Designing a minibinder against probable cold shock protein A

Our target is probable cold shock protein A, with this sequence: MAQGVVKWFNSEKGFGFIAQDNGGPDVFVHYSAVSGSGFRSLDEGQRVEFEIGQGQKGPQAQGVRVI

We start from this 90-residue minibinder: SLSVEEVFNDMMEAIGDKVKSADAVDVVVELMDKIAEAALMSKKEKKELVRRARDEARRRAERAEGEGEDEVAQALGGVHARVQLRVANQ

Co-folded model of the target and the binder:
């Protein structure tokens, strides 16, 4: 389980990047990886908890939730 | 080292024919800037990459009709991750 801050997120297109707390590389996040129902979106500056999983196109954030 | 040409070619291969709408072209442009940053490109190199990728993506979208935003975002997210890894290994 990793933590970070949403670096930016395009809510219209449904993707963005998370800056990891551990100083590692930024992690791509797609809206479908955001936990919950309804409108799944993130905002710049939100703190999030997530896992780095192997998506179809390589590593990306999974199970993302705002904390 | 990663050149503009190498990164451009990787991106065009990754998106293939997935760019099927103007909205998908916008995704290419937005992620292009992020990929160029990961490749440690100069401001001039970044502008060149973005211009070339936007023009090619627009040409591909003209030949197709559909959506493609999610597919393009996923494909270019993968390119971004690979570029980061290649730079870190140099």

The site is a face of the target's strands bearing exposed aromatic rings: Trp8, Phe15, Phe17, Phe28 and His30. Around them lie Pro25 and a polar rim that includes Lys7, Asn10, Lys13, Asp26, Lys57 and Gln60. The binder lays its second and fourth helices across this face, with its Val27, Leu31, Ala73 and His80 against the rings.

Each round edits the best design so far, which we call the incumbent. All structures and outcomes here are computed rather than measured, so every statement about binding is a prediction from a modelled interface.

1. We begin by flagging D26S+K34N, predicted to be about level with the incumbent. Both edits sit on the second helix. Binder Asp26 only grazes target Lys13, whereas serine hydrogen-bonds to it. Binder Asn34 stays against target Trp8 and Phe17, adds a hydrogen bond to Trp8 and removes a positive charge near target Lys7, but gives up the lysine's salt bridge to target Asp26. Gains and losses may cancel, and we keep the starting design.

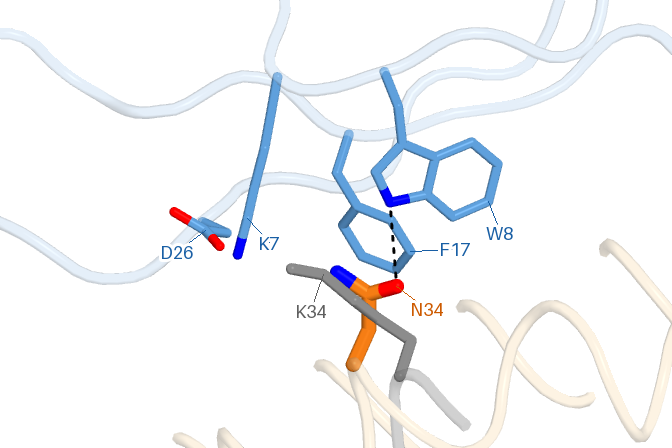
K34N beside target Lys7, Trp8, Phe17 and Asp26, with the old side chain in gray, the new one in orange and target residues in blue. Throughout, dashed lines are the polar contacts of just the one model drawn; a bond that most other predictions lack is treated as absent in the text.

2. In the D26I+E30D+A73S variant, the binder's predicted hold on the target is weaker. No reliable pose emerges, so we reason from the old contacts. Binder Glu30 hydrogen-bonds to target Asn10, which the shorter aspartate may not reach, and Ala73 rests on target Phe15, where a polar serine may fit less well. We cannot separate the three edits, and none is kept.

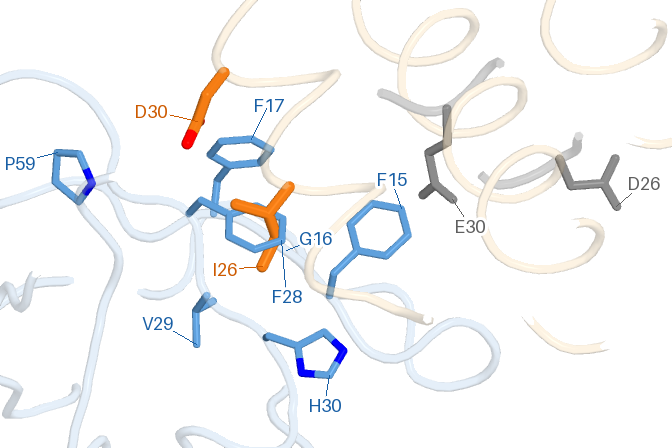
E30D and D26I overlaid on the earlier pose, with target residues including Phe15, Phe17, Phe28 and His30.

3. As for D33E+A38D+H80K, the binder ends up with better predicted binding. On the fourth helix, Lys80 lies against target Phe17 as the histidine did, and adds a salt bridge to target Asp26. Lysine offers a carbon chain for the ring and a charged tip for the acid, although that tip also nears target Lys7. On the second helix, Glu33 makes no lasting contact, and Asp38 brings a like charge toward target Asp26. The new bridge is a plausible explanation, but the edits come together and the whole pose shifts. All three carry forward.

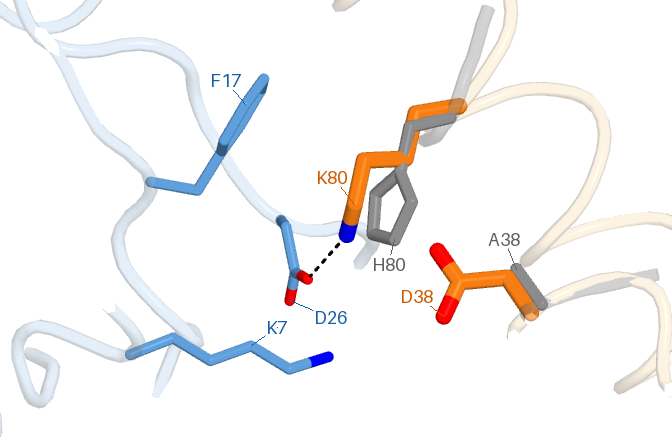
H80K and A38D beside target Lys7, Phe17 and Asp26, with the old binder overlaid on the new pose.

4. Consider A88R, which is predicted to leave binding much as it is. Near the end of the fourth helix, alanine makes no lasting contact, while arginine reaches the backbone of target Gly23. A hydrogen bond at the edge of a site competes with water, which may be why it adds so little. The incumbent stays.

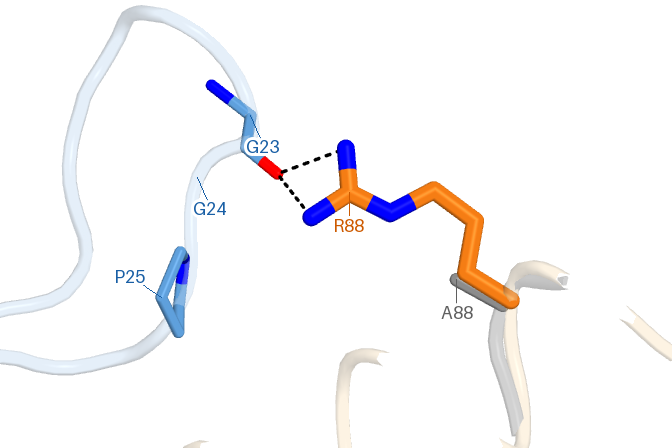
A88R with target Gly23, Gly24 and Pro25.

5. If L31I+E69Y goes ahead, the incumbent is expected to be outperformed. On the second helix, Ile31 keeps the leucine's contacts with target Phe15 and Phe17 but leaves Trp8, which binder Glu30 now touches. In the loop before the fourth helix, Glu69 had a salt bridge to target Lys13. Tyrosine instead lies against that lysine and hydrogen-bonds to its backbone, perhaps a snugger arrangement than an exposed charge pair. This round alone cannot divide the credit, and both edits carry forward.

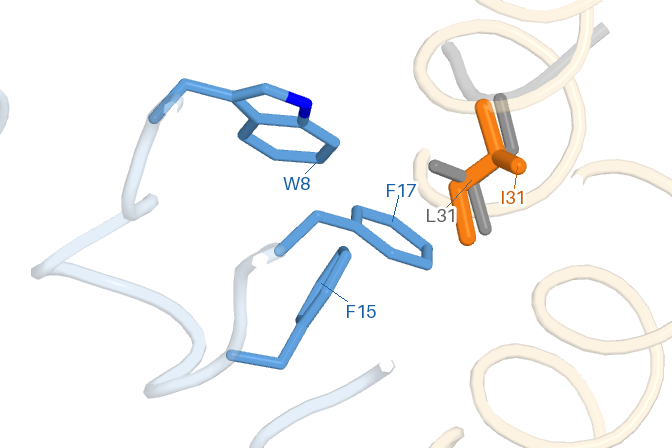
L31I with target Trp8, Phe15 and Phe17.

6. Next we flag I31N+E71M, predicted to be far looser than the incumbent. The variant cannot be placed with confidence. Binder Ile31 covered target Phe15 and Phe17, and asparagine would put a polar amide on those greasy rings. That is a likely cost, though replacing Glu71, which touched target Lys57 from the fourth helix, may also matter. We keep neither.

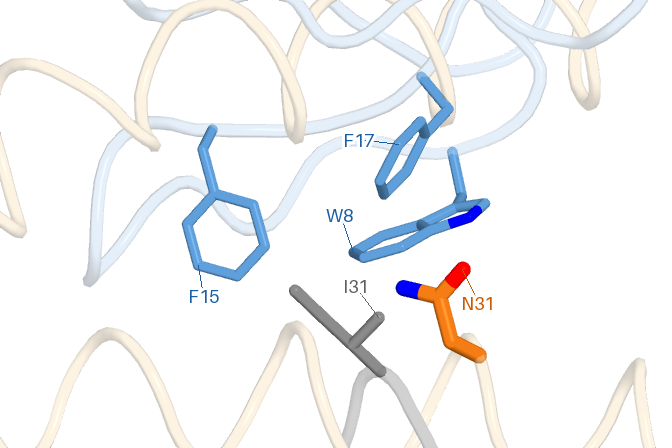
I31N overlaid on the earlier pose, with target Trp8, Phe15 and Phe17.

7. In the D38N+K80V variant, the modelled hold on the target is far weaker, and the pose is uncertain. Binder Asn38 should ease the repulsion with target Asp26, so suspicion falls on Val80, which is short, uncharged and unable to replace the lysine's bridge to that same aspartate. Both edits are dropped.

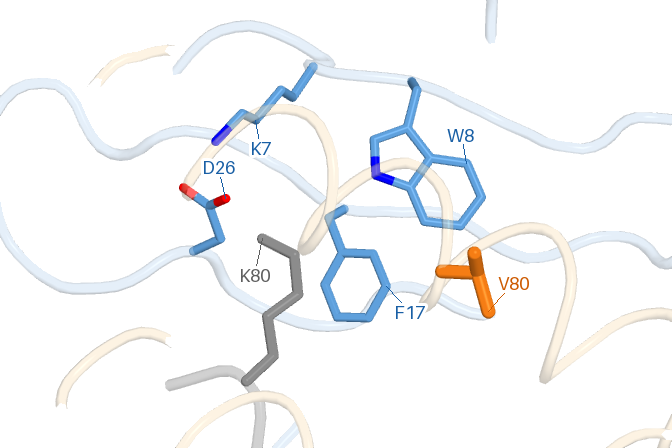
K80V overlaid on the earlier pose, with target Lys7, Trp8, Phe17 and Asp26.

8. Consider K18L, which improves predicted binding. The lysine in this binder loop had no stable partner, whereas leucine settles against target Lys57. It probably suits the carbon stretch of that side chain while bringing no competing positive charge. Binder Gln74 also gains contact with target Gly55 and hydrogen bonds to Gln60 and the Gln56 backbone, so some of the benefit may be indirect. Leu18 joins the incumbent.

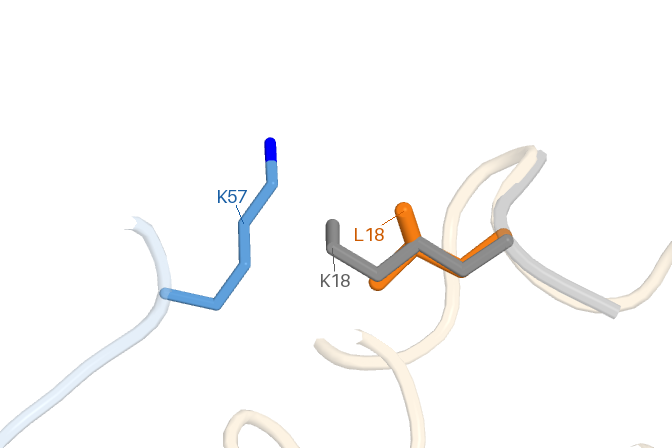
K18L with target Lys57.

9. If K34L goes ahead, the incumbent is predicted to remain much the better binder. Binder Lys34 rests on target Trp8, and leucine might seem a natural partner for that ring. Yet the variant finds no dependable pose, and the contacts do not tell us why. The edit is set aside.

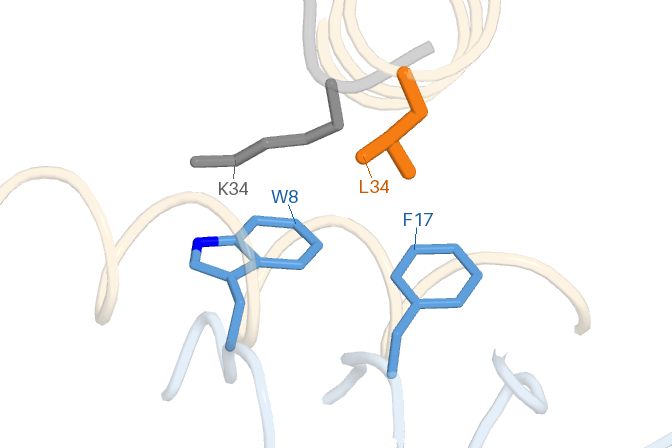
K34L overlaid on the earlier pose, with target Trp8 and Phe17.

10. Now we flag Q74I, computed to be looser than the incumbent. From the fourth helix, Gln74 hydrogen-bonds to target Gln60 and to the backbone of Gln56, Lys57 and Gly58. Isoleucine still touches target Phe28, Lys57 and Gly58, but its side chain cannot form those bonds. Binder Leu18 also loses target Lys57, and binder Asp70 loses target His30. This flank seems to loosen with nothing to compensate, and the incumbent stands.

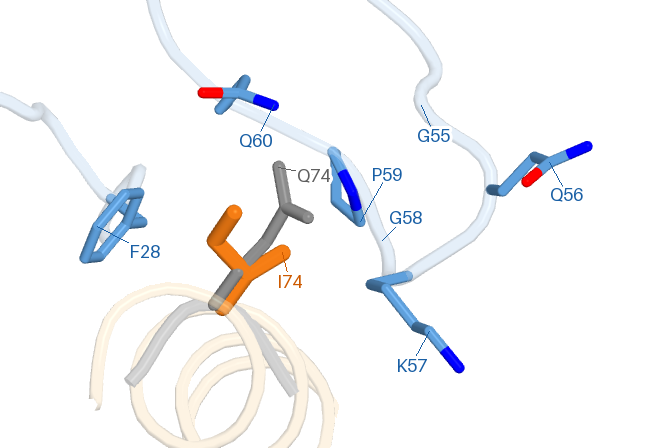
Q74I with target Phe28 and the stretch from Gly55 to Gln60.

11. In the D26E+K34L variant, the predicted hold is far weaker. Binder Glu26 only brushes target Lys13, as the aspartate did, and Leu34 reaches target Phe17 as well as Trp8. Elsewhere, however, binder Leu18 leaves target Lys57, Glu30 leaves target Trp8, and Tyr69 loses its bond to the target Lys13 backbone. Those scattered losses may outweigh the local gain. Neither edit is kept.

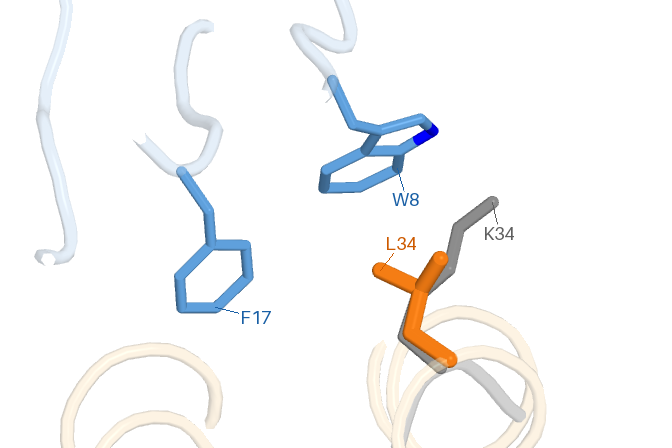
K34L with target Trp8 and Phe17.

12. As for L18I+K34R, the binder ends up far worse in predicted binding, with no trustworthy pose. Both edits preserve chemical class but alter shape: isoleucine branches closer to the backbone where Leu18 met target Lys57, and arginine brings a broad, flat tip where Lys34 met target Trp8. Either could disturb the fit, and we retain the incumbent.

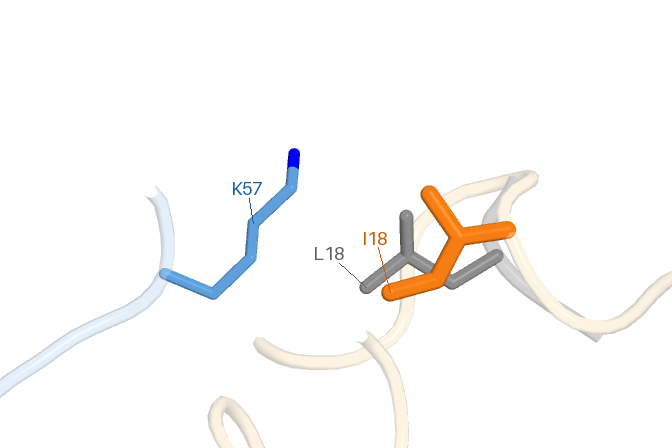
L18I with target Lys57.

13. Consider Q74N+K80Y+L85H, which sharply worsens predicted binding. With no settled pose, we have three suspects on the fourth helix. Asn74 may fall short of the glutamine's partners around target Lys57, Tyr80 cannot form a salt bridge to target Asp26, and His85 is more polar than the leucine that lay on target Pro25. All three are discarded.

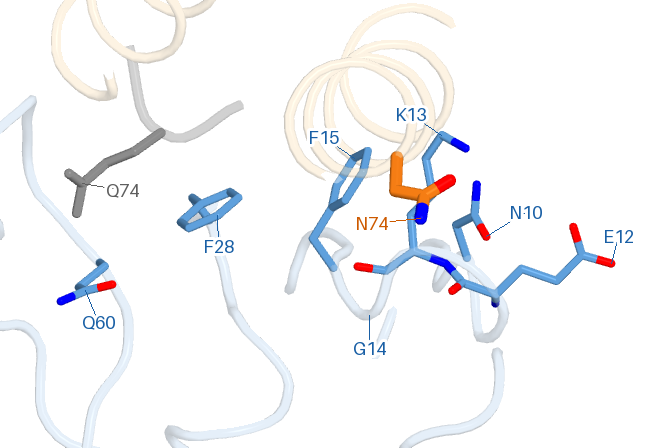
Q74N overlaid on the earlier pose, with target residues including Lys13, Phe15, Phe28 and Gln60.

14. If Y69E goes ahead, the incumbent is expected to be the better binder by far. This undoes half of round 5. Glutamate regains the salt bridge to target Lys13 but loses the tyrosine's packing and backbone hydrogen bond, and binder Gln74 loses its bond to target Gln56. Because the edit stands alone, we can now credit Tyr69, which stays. An opposite charge is evidently not always a lysine's best partner.

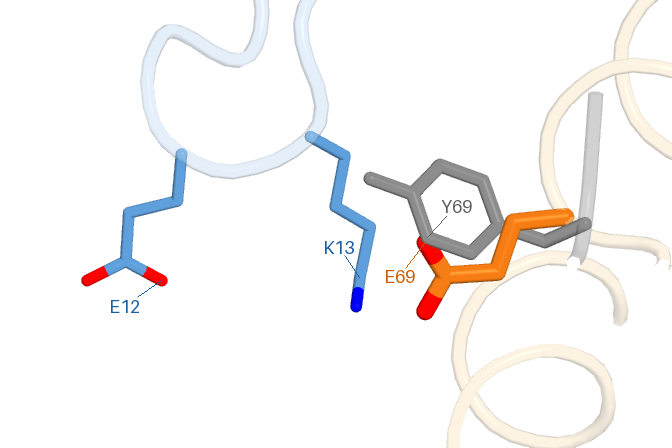
Y69E with target Glu12 and Lys13.

15. As for Y69D+K80N+A81V, predicted binding ends up far worse, and the pose is unresolved. The binder gives up both its tyrosine at target Lys13 and its bridge to target Asp26, while valine adds bulk where Ala81 touched target Pro25. Earlier rounds make the first two losses plausible causes. The incumbent is unchanged.

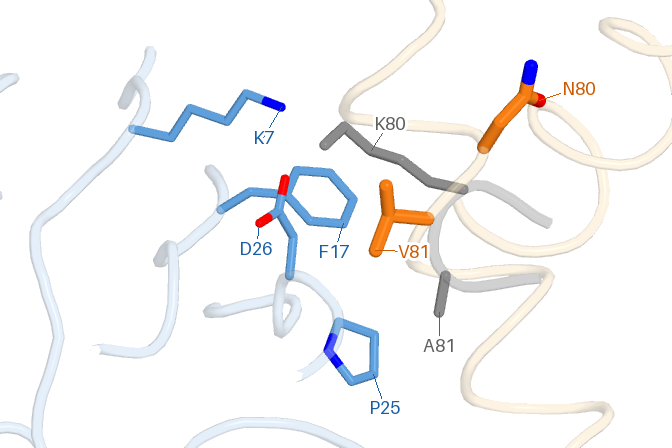
K80N and A81V with target Lys7, Phe17, Pro25 and Asp26.

16. We flag K34L+Q74E+G77A, predicted to be tighter than the incumbent. On the fourth helix, Gly77 hardly reached target Phe17, whereas alanine's methyl group meets both Phe17 and Phe28. Alanine also generally favors a helix. Binder Leu34 spans target Trp8 and Phe17. Binder Glu74 stays against target Phe28 and Lys57 without the glutamine's hydrogen bonds, and binder Leu18 loses its contact. Since K34L fared badly alone, Ala77 is a tempting explanation, but neither it nor Glu74 is tested singly, and the edits may depend on one another. All three carry forward.

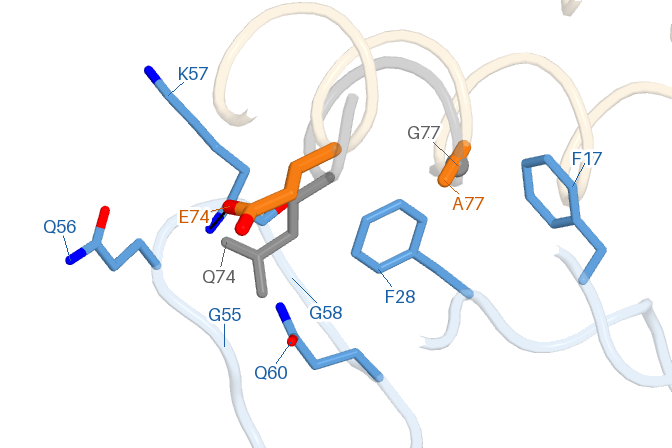
Q74E and G77A with target residues including Phe17, Phe28, Lys57 and Gln60.

17. In the Y69E+K80F variant, the computed hold is far weaker, and no convincing pose appears. Binder Tyr69 by now touches target Phe15 as well as Lys13, and glutamate would probably forfeit that packing. Binder Phe80 might suit target Phe17, but it has no charge for target Asp26. Y69E was very costly alone, so we cannot judge the phenylalanine's share. Neither edit is kept.

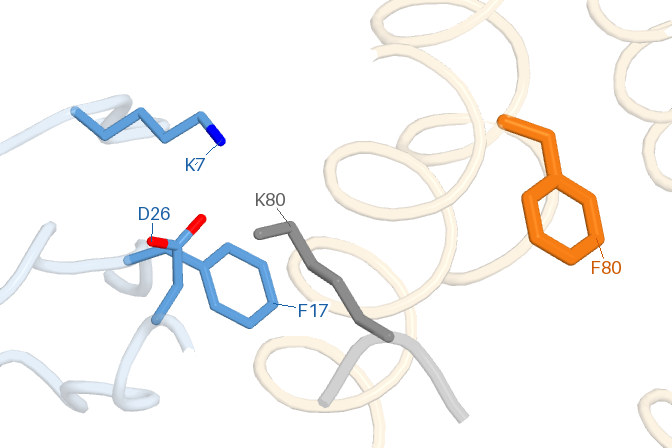
K80F overlaid on the earlier pose, with target Lys7, Phe17 and Asp26.

The best design overall comes from round 16 and carries K18L+L31I+D33E+K34L+A38D+E69Y+Q74E+G77A+H80K. It is predicted to bind far better than the start, through a confidently modelled interface.

Here is its sequence: SLSVEEVFNDMMEAIGDLVKSADAVDVVVEIMELIAEDALMSKKEKKELVRRARDEARRRAERAEGEGYDEVAEALAGVKARVQLRVANQ

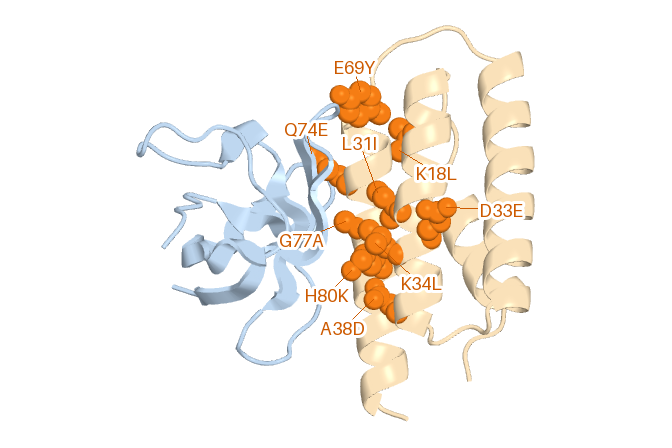
The whole final complex, with the target in pale blue, the binder in pale orange and side chains that differ from the start as orange spheres.

So what does this target want? At the center, the predictions favor nonpolar side chains over the aromatic rings: binder Val27, Ile31, Ala73 and Ala77 together cover target Phe15, Phe17 and Phe28. Binder Leu34 extends that cover to target Trp8, but is favored only in the company of Glu74 and Ala77.

At the rim, they favor side chains that both pack and make a polar bond. The clearest case is binder Tyr69 at target Lys13. Binder Lys80, lying on target Phe17 and pairing with Asp26, also looks important, although it is only ever edited alongside other positions. Binder Glu30 and Gln84 add hydrogen bonds to target Asn10 and Asp26, respectively. Leucine is preferred to lysine at binder position 18, even though its contact with target Lys57 does not last.

The predictions argue against an acid at binder position 69 and a lone swap to isoleucine at 74 or leucine at 34. On the less direct evidence of combined edits, they also discourage a polar residue at 31 and giving up the positive charge at 80.